Immunity protein 22 from Listeria presents a binder with a largely polar surface, where acidic side chains lie among a few basic and aromatic ones. These polar groups are comfortable in water, so a binder that covers them must replace the interactions it takes away.

Target sequence: MIAGSYVSLWFGNFEENNFNVYFEIKYTEDGDSAPSLFEKDFALGYYDRDLVEKFWSDDNSEDIEILLEDFSYDNQLIDHFRSVTIDEPYNTVMLIYDYKYEGKTKISDYKSNKIRFIGTVTYVQE

Starting design, a 64-residue minibinder: MREYLRATIRARNGEPPRGVTVIIRRNGRQLESSSPDHVRRFYEKHKDDLDPDERAIMLEVIAQ

The predicted pose of the binder on its target:
């Protein structure tokens, strides 16, 4: 029996270069890394960096199905978030599987690009 | 080239923990994954629409 796991979701609006810079994790040859700006802004603590999926587009959308298309569990995510009111179009999605965000920061920005924590839901691994 | 692999030096096959970040850019959209399972699912869904070079890159990542 596989128990449900958490997935945490952020939406944002980013220019392409700022998207690339904001989420970048730089590694040394020895395996050390500096935290990304995203990790610092939200004070994430530990999460498995191999369980991250991100999306960026040059077009914004209010359609949850477009924003979540082609993520690993897109059908479950769409079903969970369909009832969430999208109050503006977004072009950026950040997902972390097996991670429950409990931080206090819900909105952050980088050079006038904004990112918001949308919520945490459970999913069933398949 | 609209498709490329951005490898973080941290390949998962080494003794130290390593990550590989895959960037798939098509038609003004960019899907970025550090998840091998995500790359496999994307490949299985879209393989008939991939160029031979894109297909080869994704299969190499999936085999990691």
């Amino acid at each position: 029996m596989i128990a449900g796991s958490y997935v945490s979701l952020w939406f944002g609006n980013f220019e392409e270069n700022n998207f690339n810079v904001y989420f970048e994790i730089k590694y040394t040859e020895d395996g050390d890394s500096a935290p990304s700006l995203f990790e610092k802004d939200f004070a994430l603590g530990y999460y498995d960096r191999d369980l991250v999926e991100k999306f960026w587009s040059d077009d914004n959308s209010e359609d949850i199905e477009i924003l979540l298309e082609d993520f690993s569990y897109d059908n479950q995510l769409i079903d969970h978030f369909r009832s969430v009111t999208i109050d503006e179009p977004y072009n950026t999605v950040m997902l972390i599987y097996d991670y429950k965000y409990e931080g206090k920061t819900k909105i952050s920005d980088y050079k006038s690009n904004k990112i918001r924590f949308i919520g945490t839901v459970t999913y069933v691994q398949e | 080239m609209r498709e490329y692999l951005r490898a973080t030096i941290r390949a998962r096959n080494g003794e130290p923990p390593r990550g590989v970040t895959v960037i798939i850019r098509r038609n003004g959209r960019q899907l970025e994954s550090s998840s091998p399972d995500h790359v496999r699912r994307f490949y299985e869904k879209h393989k008939d629409d991939l160029d031979p070079d894109e297909r080869a890159i994704m299969l190499e990542v999936i085999a990691q």

All structures and binding effects described here are computed, and none has been measured.

## Step 1: G14P+S34N

Q: The starting design has no reliable modelled pose. What happens with G14P+S34N, both in binder loops?

A: The pair is predicted to improve binding greatly and gives the new working design. Binder P14 rests against target Y27. Binder N34 contacts target D50, hydrogen bonds to the backbone of target R49 and pairs backbone to backbone with target V52. Proline stiffens a loop and suits an aromatic neighbour, while asparagine suits exposed backbone, but their contributions cannot be separated here.

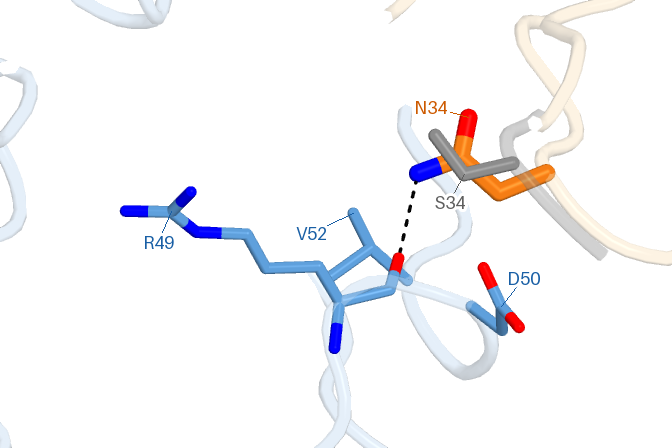
S34N beside target R49, D50 and V52, with the old side chain gray, the new one orange and target residues blue. Only one of the repeated predictions is pictured each time, with dashes for its possible hydrogen bonds; the text follows the consensus of the predictions, so the two can differ.

## Step 2: E15D

Q: What does shortening an acidic binder loop residue, E15D, do?

A: The variant underperforms in silico and is set aside. Binder E15 lies against target D30 and G31, whereas D15 has no lasting contact. The salt bridge from binder R12 to target D50 and contacts with target S72 and Y73 also go, although binder K45 gains a salt bridge to target E69. Aspartate may favor a different loop shape that shifts the binder.

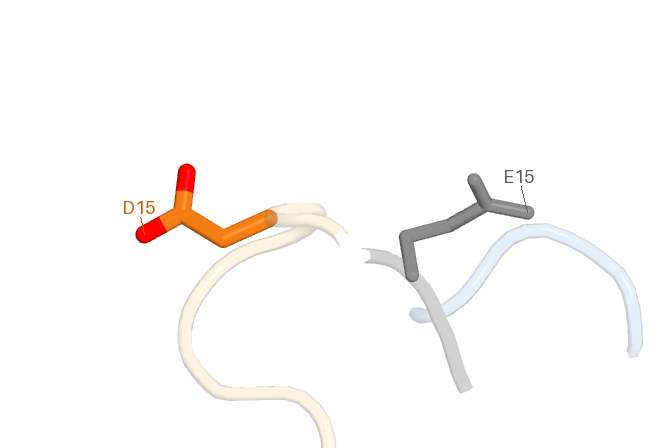
E15D, with the old binder laid onto the new pose and no target residue near enough to draw.

## Step 3: R12D

Q: How does reversing a charge in that loop, R12D, turn out?

A: It is predicted to impair binding, so arginine stays. Binder R12 forms a salt bridge with target D50, while D12 sits against target Y27 instead. Binder N34 also loses its backbone bond to target V52, and binder R41 its salt bridge to target E126. Replacing a complementary charge with a like one probably explains the cost.

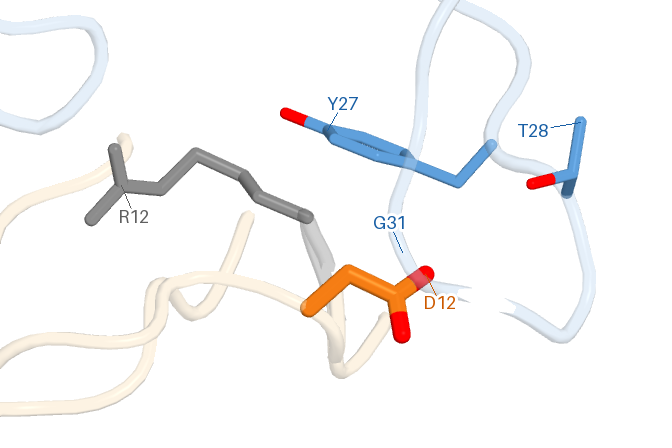
R12D near target Y27, T28 and G31, with the old binder laid onto the new pose.

## Step 4: S33L

Q: What comes of S33L in the binder's third strand?

A: The variant is predicted to bind more tightly and becomes the working design. Binder S33 only grazes target V52, but L33 settles against target E53, plausibly using the nonpolar stem of that glutamate. Binder R12 and P14 gain packing with target D50 and E29, respectively. Binder N34 trades its earlier hydrogen bonds for a different one to the backbone of target V52, and binder E32 leaves target F19.

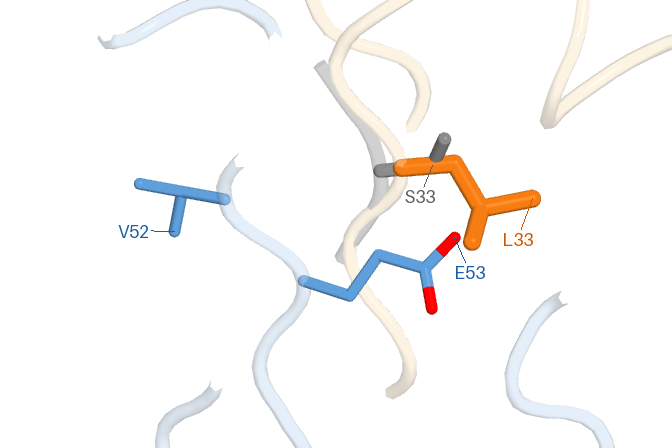
S33L beside target V52 and E53.

## Step 5: E32D

Q: What is the effect of E32D, next door on the same strand?

A: It is predicted to impair binding severely and is dropped. Binder E32 holds target K54 through a backbone hydrogen bond, packing and a salt bridge. With D32, the binder cannot be placed reliably. The charge is unchanged, so aspartate's shorter reach or lower preference for strands may be responsible.

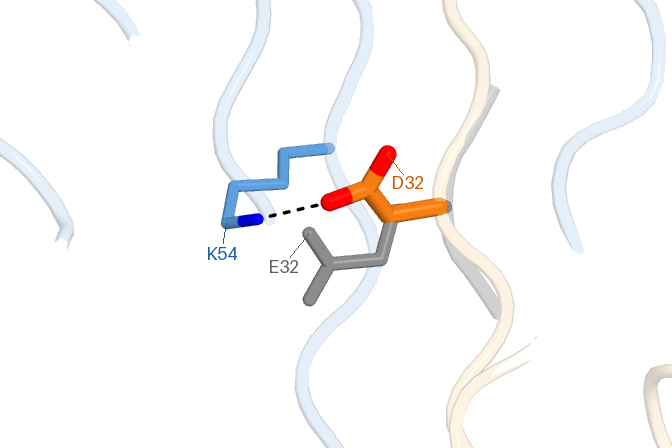
E32D beside target K54.

## Step 6: N34W

Q: How does the binder fare with N34W, just past that strand?

A: It underperforms in silico by a wide margin, and N34 remains. The asparagine touches target D50 and bonds to the backbone of target V52. Tryptophan contacts both and also reaches target I25 and K54, but binder P14 loses target E29 and G31, and binder S35 loses target D50. The bulky ring may win its contacts by displacing its neighbours.

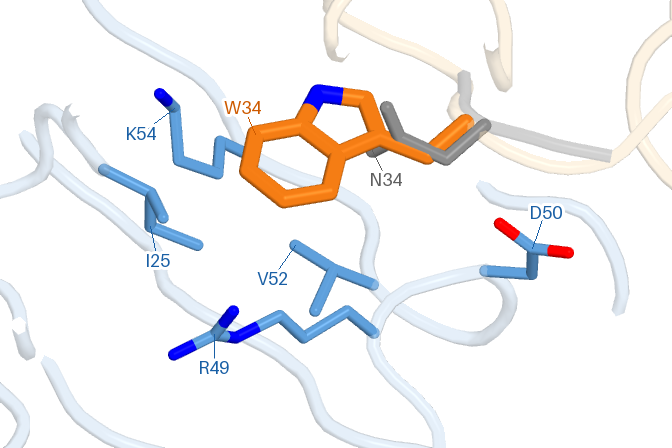
N34W among target I25, R49, D50, V52 and K54.

## Step 7: G28L

Q: What follows from G28L, in the binder loop leading into the third strand?

A: Much weaker binding is predicted, so glycine is kept. Binder G28 makes a backbone hydrogen bond with target D58, while the leucine variant has no dependable pose. Glycine allows backbone angles that are difficult for other residues, and this turn may need them.

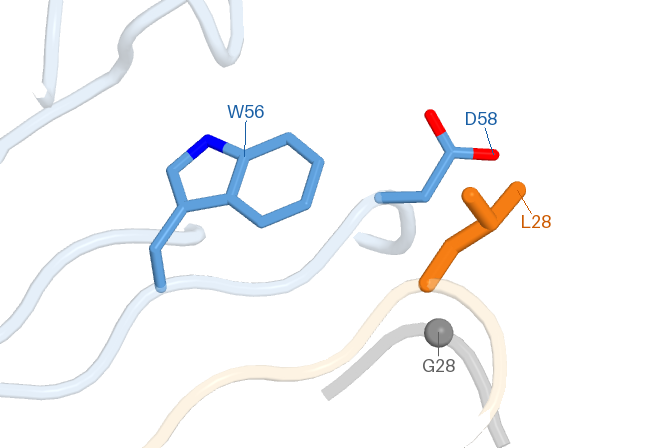
G28L near target W56 and D58.

## Step 8: Y4P

Q: Does Y4P, near the binder's N terminus, change anything?

A: It outperforms the working design in silico and is carried forward. Neither Y4 nor P4 has a steady contact with the target. Elsewhere, binder N13 gains a hydrogen bond to the backbone of target G31, and binder E15 replaces P14 against that glycine. The effect appears indirect, and the contacts do not show how proline produces it.

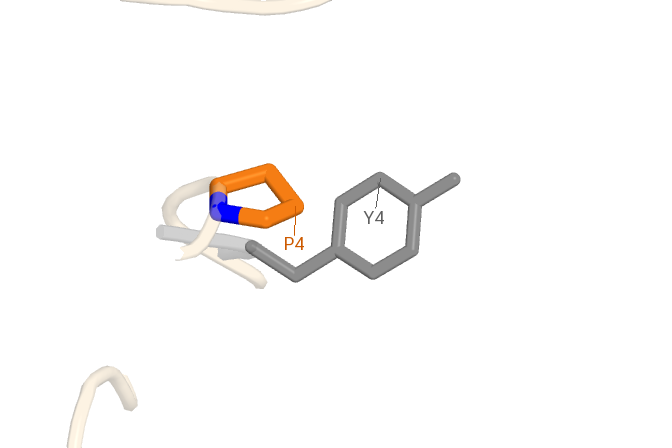
Y4P, with no target residue close enough to draw.

## Step 9: G28E+R29G+Q30M+E32D

Q: What does G28E+R29G+Q30M+E32D do in and beside the binder's third strand?

A: The variant is predicted to bind far more weakly and is discarded. In the working design, binder G28, Q30 and E32 pair with the backbone of target D58, W56 and K54, respectively. Binder R29 lies on target F55 and bonds to the backbone of target I66. No trustworthy pose survives the substitutions, which suggests disrupted strand pairing, though their individual shares are unknown.

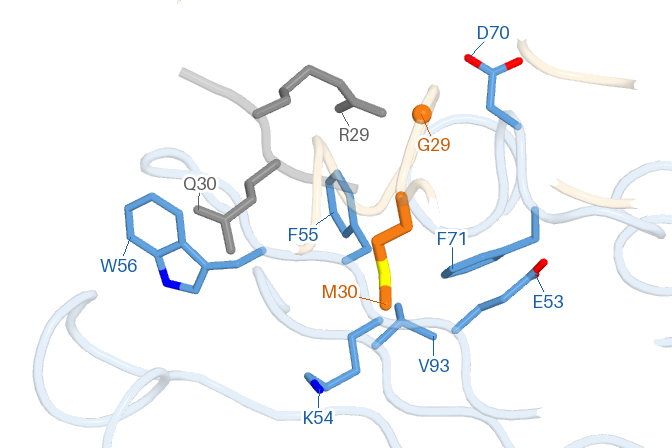
Q30M and R29G laid onto the earlier design's pose, near target K54, F55, W56, D70 and F71.

## Step 10: E15A

Q: What if E15A trims the binder's loop glutamate to a methyl group?

A: Predicted binding is about unchanged, and the working design keeps E15. Glutamate rests on target D30 and G31, while alanine only brushes these and target E29. Either that packing is worth little, or removing a negative charge beside an acidic loop offsets its loss.

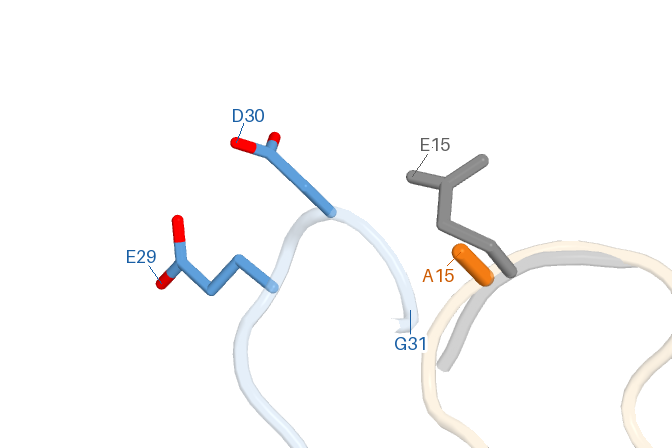
E15A beside target E29, D30 and G31.

## Step 11: N13D+P14G+L33S+N34D

Q: How does the binder respond to N13D+P14G+L33S+N34D?

A: It underperforms heavily in silico, and none of the set is kept. Binder D13 still touches target Y27 but lacks the bond from N13 to the backbone of target G31. Binder G14 loses proline's contacts with target Y27 and E29, and S33 gives up target E53. Binder D34 bonds to target V52 but leaves target D50.

New contacts, including a salt bridge from binder R25 to target E16, do not compensate. Lost packing and added negative charge near an acidic surface may both contribute.

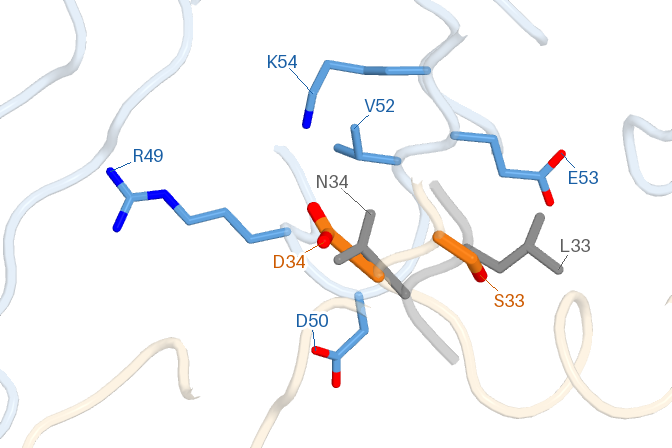
N34D and L33S near target R49, D50, V52, E53 and K54.

## Step 12: L31K+E32K

Q: What happens when L31K+E32K puts lysines in the binder's third strand?

A: The pair is predicted to impair binding greatly and is not adopted. Binder L31 normally nestles against target D70 and F71, and E32 pairs with target K54. The variant has no reliable pose. Although the target is acidic overall, these lysines would probably put charge against an aromatic ring and opposite another lysine.

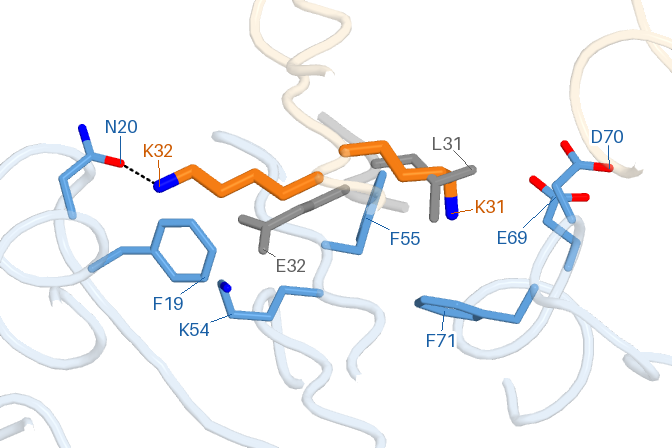
E32K and L31K near target F19, K54, F55, D70 and F71.

## Step 13: L5I+I9A+E15A+F42Y

Q: What is the result of L5I+I9A+E15A+F42Y, spread over the binder's loops, first strand and first helix?

A: The combination is predicted to improve binding, and all four substitutions enter the working design. Binder positions 5 and 9 have no lasting target contact before or after. Binder A15 keeps target D30 but not G31, and Y42 lies against target D70 as F42 did. Tyrosine's hydroxyl may suit these polar surroundings, but the contacts do not explain the gain, and E15A alone was neutral.

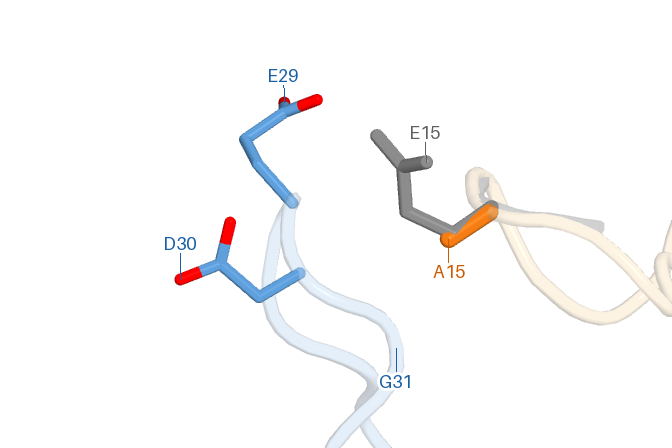
E15A next to target E29, D30 and G31.

## Step 14: E32D+D51A

Q: How does E32D+D51A, in the binder's third strand and a loop, affect this working design?

A: The variant is predicted to bind more weakly and is set aside. Here binder D32 retains all of glutamate's interactions with target K54, so aspartate can reach that lysine. Binder position 51 has no steady contact either way.

Binder R12, N13 and A15 lose contacts with target D50, G31 and D30, respectively, while binder N34 and R41 gain others. The shorter side chain may hold its partner at the price of shifting the binder, although D51A could also contribute.

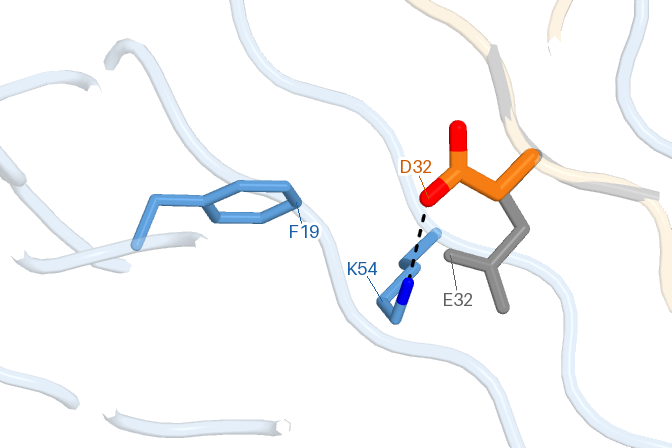
E32D near target F19 and K54.

## Step 15: R29A+L31G+E32V+L33I

Q: What does R29A+L31G+E32V+L33I do to the binder's third strand?

A: The variant underperforms sharply in silico, so the working design stands. No dependable pose remains. The substitutions remove the side chains that form salt bridges with target E69 and K54 and cover target F55 and F71, and they reshape the one against target E53. Valine and isoleucine favor strands, but that apparently cannot make up for the other changes.

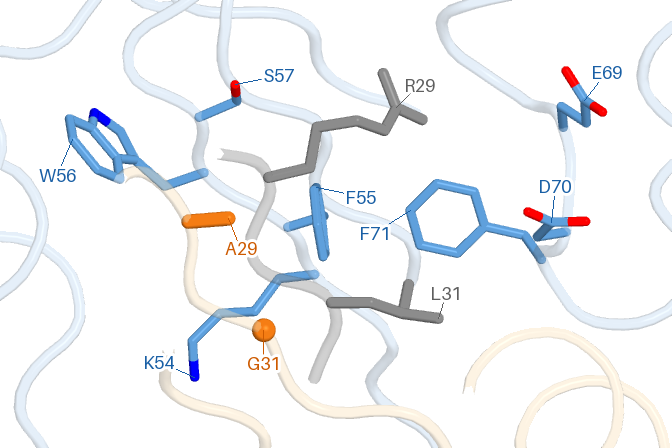
R29A and L31G near target F55, E69, D70 and F71.

## Step 16: M1Q+G19A

Q: What comes of M1Q+G19A, at the binder's N terminus and in a loop?

A: The pair is predicted to impair binding and is left out. Binder position 1 has no steady contact in either form, and A19 skims target D50 where G19 had no lasting partner. Binder R12 loses its packing with that aspartate, and N13 its bond to target G31. Binder R41 moves a hydrogen bond from target S72 to Y73. The added methyl may disturb the loop, but neither substitution is tested alone.

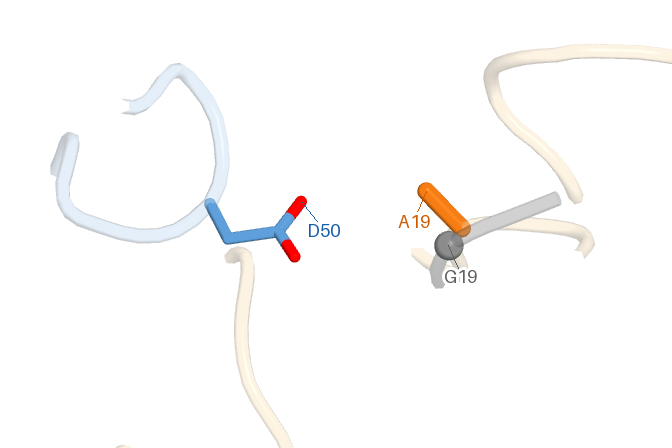
G19A beside target D50.

## The resulting design

The best design comes from step 13 and carries Y4P+L5I+I9A+G14P+E15A+S33L+S34N+F42Y. It is predicted to bind far more tightly than the start, with a confidently modelled interface.

Final sequence: MREPIRATARARNPAPPRGVTVIIRRNGRQLELNSPDHVRRYYEKHKDDLDPDERAIMLEVIAQ

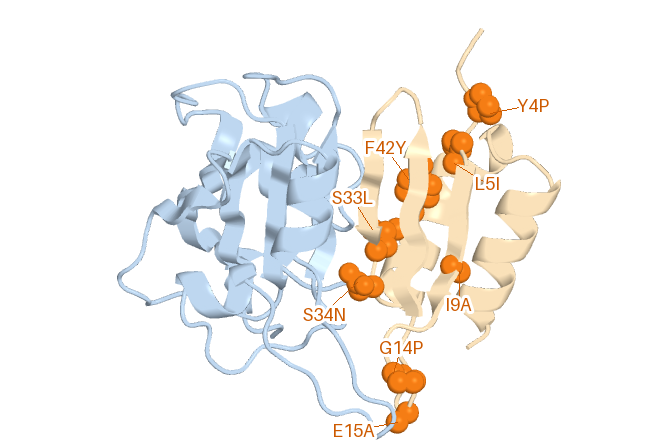
The whole final complex, with the target pale blue, the binder pale orange and side chains that differ from the start as orange spheres.

The predictions favor a binder whose residues 28 to 34 run along target V52 to D58 and hydrogen bond to its backbone. They favor glycine at binder position 28, arginine at 29 for target F55 and E69, and leucine at 31 against target D70 and F71. Glutamate is preferred at binder position 32 for target K54, leucine at 33 for target E53, and a compact, neutral asparagine at 34.

In the modelled binder loop, R12 supplies a positive charge for target D50, while N13 and P14 meet the target loop around Y27. Binder position 15 accepts alanine or glutamate. In the binder's helix, H38 hydrogen bonds to target E53, R41 engages target S72 and Y73, Y42 and H46 contact target D70, and K45 forms salt bridges with target D70 and D74. Of these helix positions, only 42 is varied.

The predictions disfavor aspartate at binder positions 12, 15 and 32, bulky replacements such as leucine at 28 or tryptophan at 34, and combinations that strip the third strand of its nonpolar packing and matched charges.